Side-chain substitutions in a minibinder against a HEPN domain-containing protein

A phenylalanine, set beside a tyrosine in a loop, is the most distinctive residue of this site on a HEPN domain-containing protein from the TACK group. A neighbouring helix presents an isoleucine amid aromatic and charged side chains. The binder is a helical protein of 94 residues that meets the site mainly through its fourth helix. All structures and binding effects described here come from computation, not from measurement.

Target sequence: MHRAEAEKLLSRSRKFADAAEFHFMRGDYDLSVFNIEQALQLFLKAMLLKNGVDFPKTHSVGKLFIILGECLGKEQQFTEFSEKHALEFASLEDAYISSRYFPREFTRKEAESLGTFFSEVKKFVQQHTGEGGA

Starting binder: SAAHDRFHSNAVDIVKAAYKAVPEDKKENFERVMDSYLARVKGAGGGEGAATVAYEMADAIVEAMKPIIDDDEHELFARALRRRIERLVARLLQ

Structure prediction before any mutation:
């Protein structure tokens, strides 16, 4: 049950990541960052499901990331990563809120950096789970 | 100044966005309170004065949204709104 649902979330995460690249190349940086945020959110939820945790009701990628670290018994490593990348997590939090409540404009440099950050999070999670998908 | 006008316009946009989420029976009061803050932002004698009012406005918006938004999402909202105002203030005072 959870494994099939997690694979669906991973598939959707990849679609959002593809959309982020498309918007980035068009100069639509707000949409690029929004799609990055959605891709990461679904990826983290998928990882929680694969590890036997129903994903919590939060939409914070920062909280999901920390909860995943707790679930894996690697709180220290995930907290250190979170602190090192606090600005990136805050920027994605802004993207989620701005899509729902109030405007926030993202620069090309911010969108590019957040795209790189998305790849770094996936690599980090894969290194600590042996999973992580594409 | 153009910077001050842009700051005020961005504050107006934040209020308009929040207004959409306010329950119908509370919209008139929300608008009245926000119009007072926005007038004070526009009429502020300098950038620091405008910034002070904008932070007060943000606190008021956070409180107004508290019964409307889940506790977890409200915390995200409050942090994001404060960062948004801080960024606008940084540009204003540059």
């Amino acid at each position: 049950m959870h494994r099939a649902e997690a694979e669906k979330l991973l598939s959707r995460s990849r679609k959002f990541a593809d959309a982020a690249e498309f918007h980035f190349m068009r100069g639509d940086y707000d949409l690029s960052v929004f799609n990055i945020e959605q891709a990461l959110q679904l990826f983290l939820k998928a990882m929680l499901l694969k590890n036997g945790v129903d994903f919590p009701k939060t939409h914070s990628v920062g909280k999901l990331f920390i909860i995943l670290g707790e679930c894996l018994g690697k709180e220290q490593q995930f907290t250190e990563f979170s602190e090192k990348h606090a600005l990136e997590f805050a920027s994605l939090e802004d993207a989620y809120i701005s899509s729902r409540y109030f405007p926030r404009e993202f620069t090309r440099k911010e969108a590019e950096s957040l795209g790189t950050f998305f790849s770094e999070v996936k690599k980090f999670v894969q290194q600590h789970t042996g999973e992580g998908g594409a | 100044s153009a910077a001050h006008d842009r700051f005020h316009s961005n504050a107006v946009d934040i209020v308009k966005a929040a207004y959409k989420a306010v329950p119908e029976d509370k919209k008139e009061n929300f608008e009245r309170v926000m119009d007072s803050y926005l007038a004070r932002v526009k009429g502020a004698g300098g950038g620091e004065g405008a910034a002070t009012v904008a932070y007060e406005m943000a606190d008021a918006i956070v409180e107004a949204m508290k019964p409307i938004i889940d506790d977890d999402e409200h915390e995200l909202f409050a942090r994001a709104l404060r960062r948004r105002i801080e960024r606008l203030v940084a540009r204003l005072l540059q």

Each mutant is built on the running best, initially the starting binder, and compared with it.

(1) The first mutant combines A17F and E73R. The binder's Ala17, in helix 1, rests against the target's Phe102, while its Glu73, in helix 4, hydrogen-bonds to the target's Tyr96 and Tyr101 and forms a salt bridge with Arg100. The binder's predicted grip is greatly loosened by these mutations, and both are discarded. No reliable pose emerges. Added bulk at position 17 and a positive charge near Arg100 are both plausible causes, but their effects cannot be separated here.

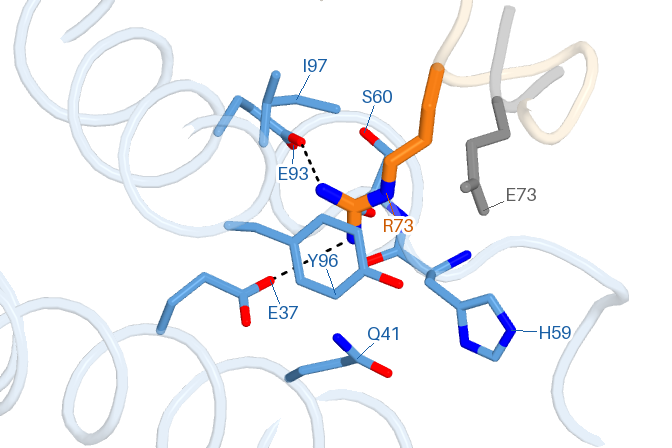
The E73R mutation near target His59, Glu93, Tyr96 and Ile97, with the old side chain in gray, the new one in orange and target residues in blue. Here and below, any dashes link polar atoms that lie close in one sampled model; the text follows the consensus of the predictions, so the two can differ.

(2) D13F replaces an aspartate in binder helix 1 that has no lasting contact with the target. When it is introduced, predicted binding is essentially unchanged, and the running best stands. The new ring lies against the target's Pro103, a contact that apparently adds little.

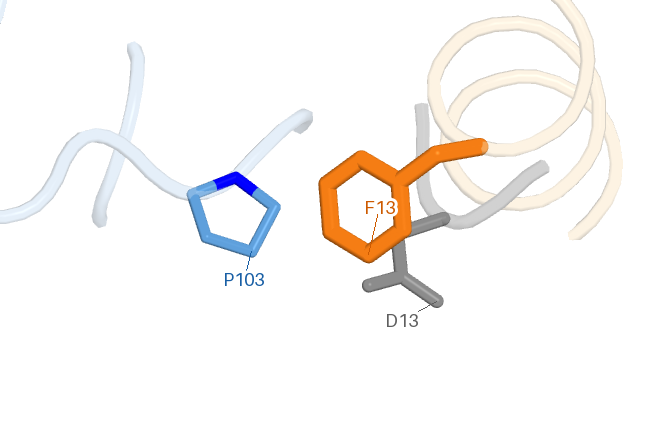
The D13F mutation beside target Pro103.

(3) D13N exchanges the same unengaged aspartate for its neutral amide. Once this mutation is made, the modelled interaction is about as strong as before, and Asp13 stays. The asparagine also finds no steady partner, which suggests that the charge at this position matters little.

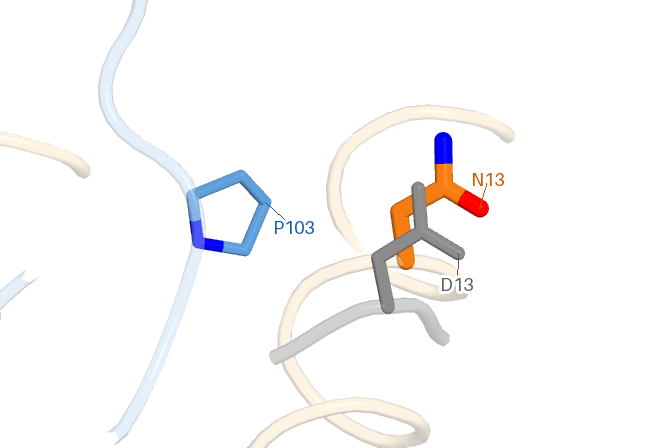
The D13N mutation beside target Pro103.

(4) E73I and R79Y both alter binder helix 4, where Glu73 engages the target's Tyr96, Arg100 and Tyr101, and Arg79 pairs with the target's Glu93. Adding these mutations should make binding weaker, and neither is kept. The complex cannot be modelled with confidence. Since both replacements are uncharged, the loss of salt bridges is a reasonable explanation, although the share due to each is unknown.

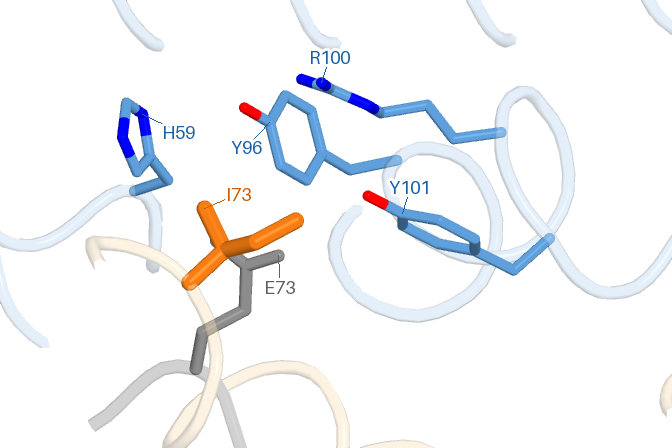
The E73I mutation with target His59, Tyr96, Arg100 and Tyr101.

(5) A17V enlarges the helix 1 alanine that touches the target's Phe102. In this mutant, predicted binding is diminished, so the valine is dropped. It contacts the target's Tyr101 as well as Phe102, but more contact need not mean a better fit: its branched side chain may hold helix 1 away from the aromatic loop.

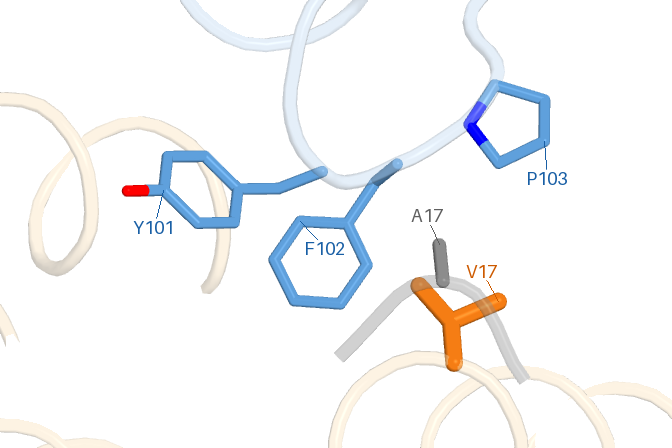
The A17V mutation with target Tyr101, Phe102 and Pro103.

(6) The binder is altered by R83L, removing a helix 4 arginine that lies against the target's Ala90 and forms salt bridges with Glu93 and Asp94. Its computed grip stays much as it was, and the mutation is not adopted. Leucine makes no steady contact, and binder Glu73 loses its hydrogen bond to target Tyr96. However, binder Arg84 now pairs with Asp94, while binder Arg79 and Ala80 settle against target Glu93 and Phe102, respectively. These neighbours may compensate for the missing arginine.

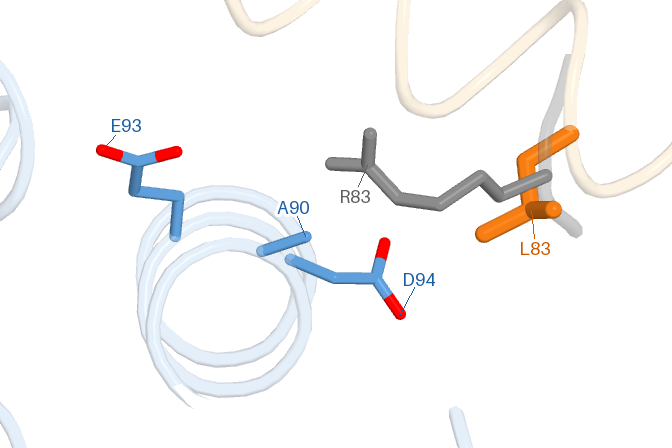
The R83L mutation with target Ala90, Glu93 and Asp94.

(7) A80N places an amide in helix 4 where a methyl group meets the target's Ile97. When it is introduced, predicted binding is weakened, and the alanine is retained. Asparagine still touches Ile97 and adds a hydrogen bond to target Asp94. Binder Arg83 loses its salt bridge to that aspartate, while binder Arg84 gains one and also bonds to the backbone of target Phe102. The new polar contacts probably do not repay the cost of fitting a larger group into a tight, nonpolar space.

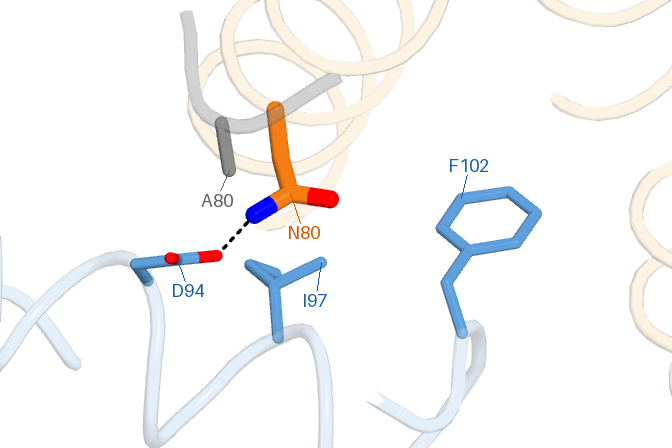
The A80N mutation with target Asp94, Ile97 and Phe102.

(8) E73A trims away the binder carboxylate that engages the target's Tyr96, Arg100 and Tyr101. Once it is made, the modelled interaction is undermined, and the mutant is set aside. The alanine only grazes target Ile97. Nearby, the target's Lys63 loses its salt bridge with binder Asp72 and sits close to the like charge of binder Arg79. This single mutation suggests that Glu73 both supplies useful polar bonds and helps to position helix 4.

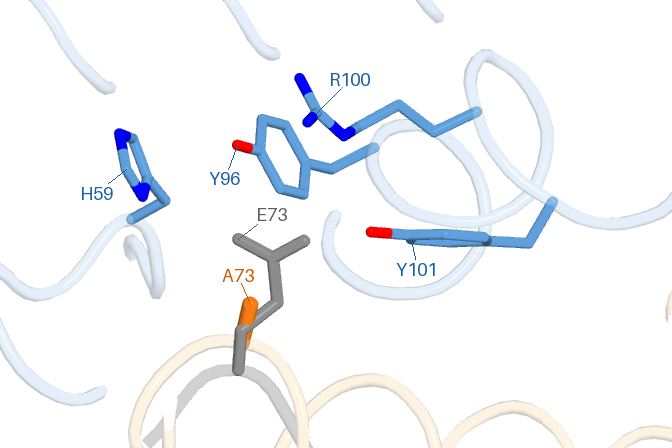
The E73A mutation with target His59, Tyr96, Arg100 and Tyr101.

(9) R82Q neutralizes a helix 4 arginine with no regular partner on the target. Adding it should make binding little different, so the running best is unchanged. Glutamine is similarly unengaged, consistent with a position outside the binding face.

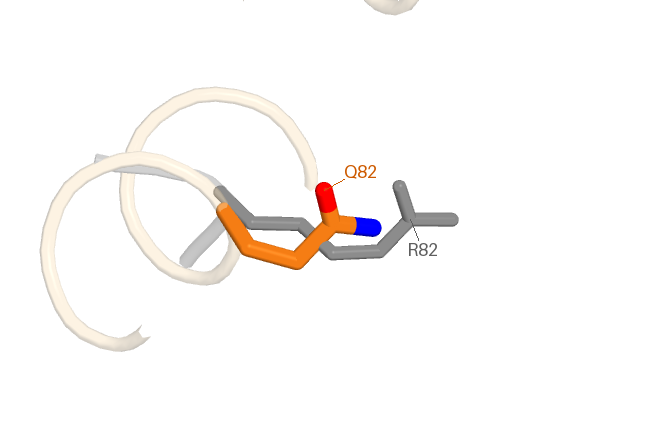
The R82Q mutation, with no target residue near enough to be drawn.

(10) A17G removes the methyl group with which binder Ala17 touches the target's Phe102. Predicted binding is greatly enhanced, and this mutant becomes the running best. Glycine makes only glancing contact with target Tyr101 and Phe102, so its own contacts do not explain the gain. The order of glycine, then alanine, then valine suggests that helix 1 needs room to approach the loop, enough to outweigh glycine's usual cost to helix stability.

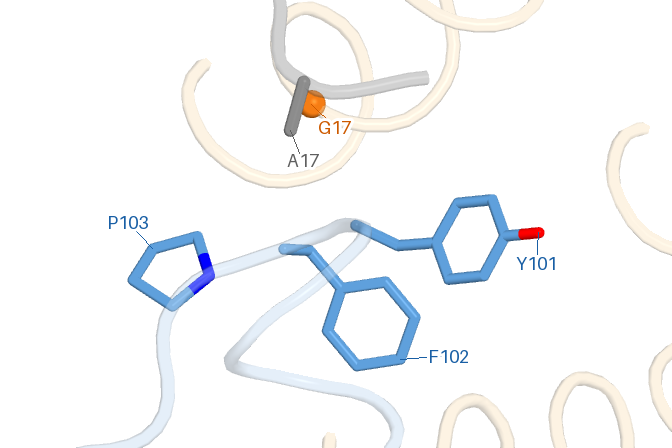
The A17G mutation with target Tyr101, Phe102 and Pro103.

(11) The binder, now carrying Gly17, is altered by F77L and R79Y in helix 4. Its Phe77 nestles among the target's Ile97, Tyr101 and Phe102, and its Arg79 pairs with target Glu93. The predicted grip is greatly loosened, and both mutations are rejected. No trustworthy pose is obtained. Leucine may fill the aromatic ring's space poorly, and tyrosine cannot replace a salt bridge, but neither mutation is tested alone.

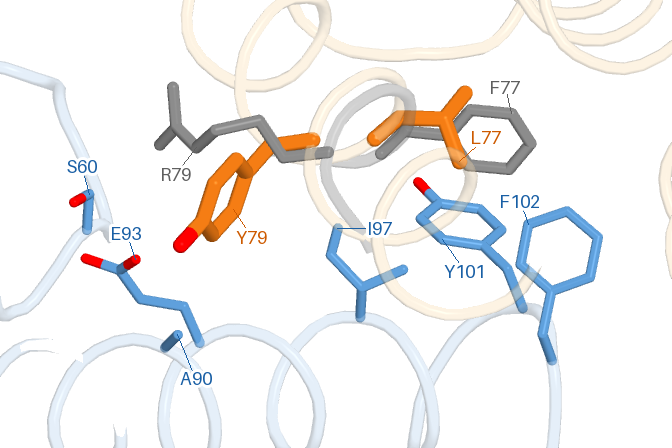
The F77L and R79Y mutations with target Glu93, Ile97, Tyr101 and Phe102.

(12) L81I and R84M change helix 4 residues that both lean on the target's Phe102; Arg84 also hydrogen-bonds to the backbone of target Pro103. When the pair is introduced, computed binding is weakened, and it is not carried forward. Both replacements still touch Phe102, and methionine reaches target Arg104, but the backbone bond is gone and binder Ile14 loses its contact with Phe102. Either the lost bond or altered packing around the ring could be responsible.

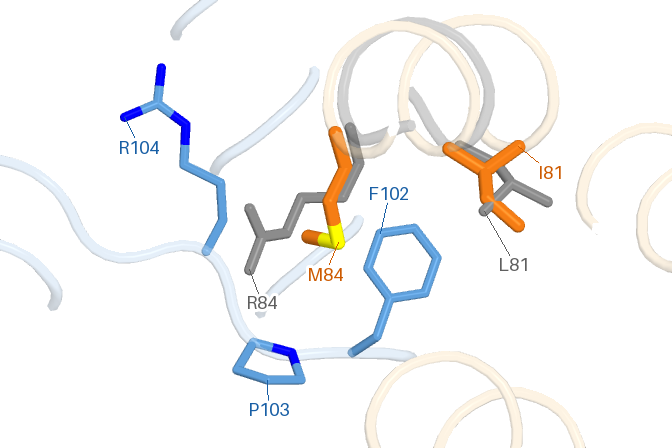
The R84M and L81I mutations with target Phe102, Pro103 and Arg104.

(13) L76M is combined with R84E. In helix 4, Leu76 contacts the target's His59, Ser60, Glu93, Tyr96 and Ile97, while Arg84 meets the target's Phe102 and Pro103. Once both mutations are made, the predicted interaction is strengthened, giving a new running best. Methionine keeps the leucine's partners except His59, and glutamate lies against target Phe102 and Arg104. Binder Ala18 also gains a backbone-to-backbone hydrogen bond with target Tyr101. A flexible methionine may seat more easily, and an acid may suit the vicinity of Arg104, although no salt bridge is seen there. The credit belongs to the pair.

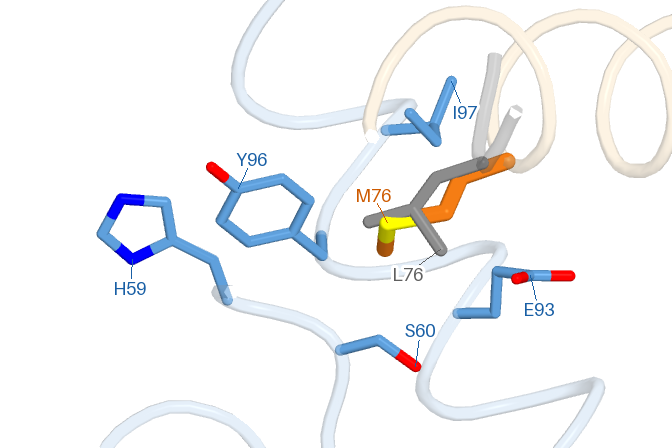
The L76M mutation with target His59, Ser60, Glu93, Tyr96 and Ile97.

(14) A80M lengthens the small helix 4 residue facing the target's Ile97. Adding it should make binding much weaker, and it is discarded. Methionine touches target Asp94 and Phe102 as well as Ile97, but binder Ala18 and Ala21 lose their respective hydrogen bond and packing with target Tyr101. The salt bridge from binder Asp72 to target Lys63 also breaks. Such scattered losses suggest that the side chain wedges the proteins apart.

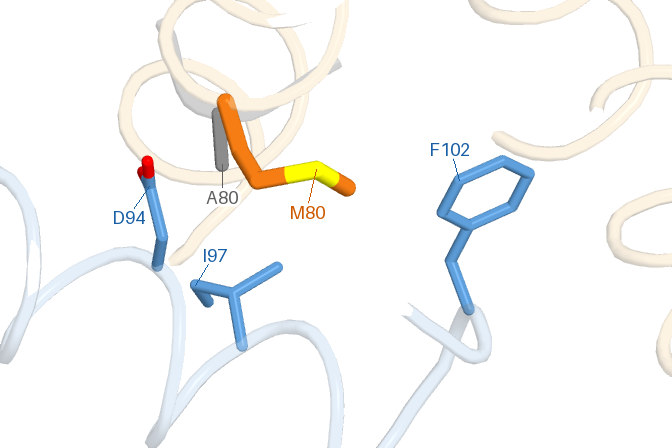
The A80M mutation with target Asp94, Ile97 and Phe102.

(15) A80Y puts an aromatic ring in place of the same alanine opposite target Ile97. In this mutant, predicted binding is sharply diminished, and Ala80 again stays. Tyrosine contacts target Asp94, Ile97 and Phe102, and binder Asp72 gains a bond to the backbone of target His59. Meanwhile, the binder's Ile14 parts from Phe102, its Phe77 parts from Ile97, its Ala18 loses the backbone bond, and its Arg79 approaches target Lys63. As with asparagine and methionine, lack of space is the likely cause.

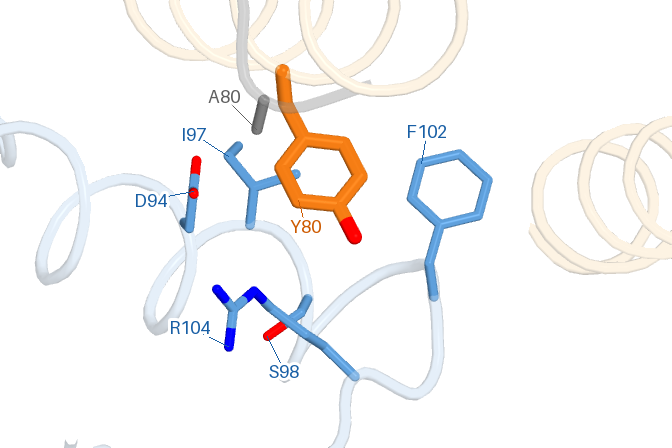
The A80Y mutation with target Asp94, Ile97, Ser98, Phe102 and Arg104.

(16) The binder is altered by R83E, reversing the charge of the arginine that pairs with target Glu93 and Asp94 and both touches Ala90 and bonds to its backbone. The modelled grip is thereby greatly loosened, and arginine is retained. Glutamate loses these contacts and sits close to the negative Asp94. Because neutral leucine is tolerated here, albeit in an earlier background, repulsion seems a better explanation than the lost salt bridges alone.

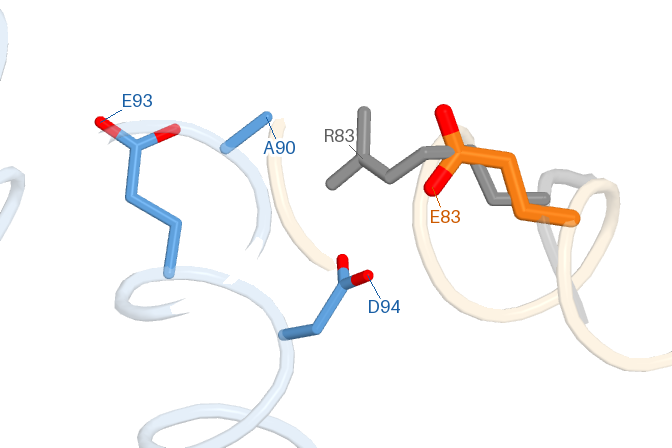
The R83E mutation with target Ala90, Glu93 and Asp94.

(17) D72E extends an aspartate early in helix 4 that touches and hydrogen-bonds to the target's Thr58 and forms a salt bridge with Lys63. When it is introduced, predicted binding is improved, and the mutation is kept. Glutamate preserves these interactions and also lies along Lys63, although binder Glu75 gives up its own salt bridge to that lysine. The extra methylene probably allows a more comfortable reach.

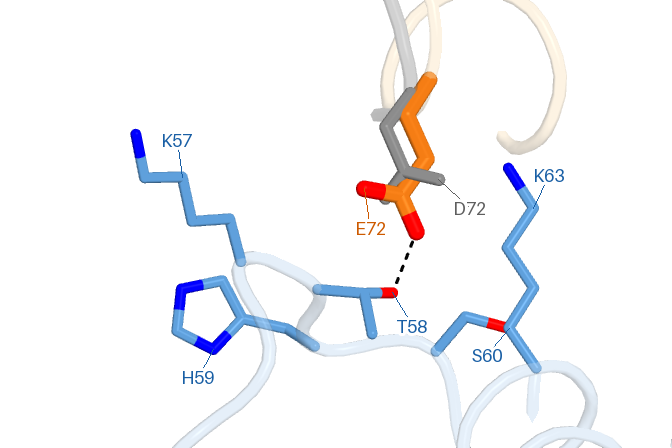
The D72E mutation with target Lys57, Thr58, His59, Ser60 and Lys63.

The best design overall is mutant 17, which carries A17G, D72E, L76M and R84E. It is predicted to bind far better than the starting binder, and its interface is modelled with confidence.

Final binder: SAAHDRFHSNAVDIVKGAYKAVPEDKKENFERVMDSYLARVKGAGGGEGAATVAYEMADAIVEAMKPIIDDEEHEMFARALRREIERLVARLLQ

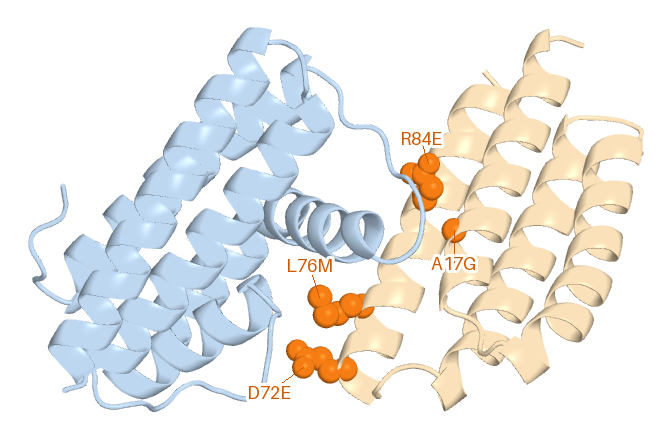
The whole final complex, with the target in pale blue, the binder in pale orange and the side chains that differ from the start as orange spheres.

Against this target, the predictions favor a close, largely nonpolar fit around its Ile97, Tyr101 and Phe102. The binder supplies this through Ile14, Ala21, Met65, Ile69, Phe77 and Leu81, together with a backbone hydrogen bond from Ala18. Small residues appear to make that fit possible: of those tried, glycine fares best at binder position 17 and alanine at 80. Methionine at 76 and glutamate at 84 are favored as a pair.

Around this centre, the predictions favor complementary charges. Glutamate at binder position 72 suits the target's Thr58 and Lys63, and glutamate at 73 suits its Tyr96, Arg100 and Tyr101. Binder arginines at 79, 83 and 87 face the target's acidic Glu93 and Asp94, although leucine is tolerated at 83. The mutations tried at 13 and 82 make little difference. The changes to avoid are added bulk at 17 or 80, loss of the carboxylate at 73, a negative charge at 83, and the combinations of F77L with R79Y and L81I with R84M.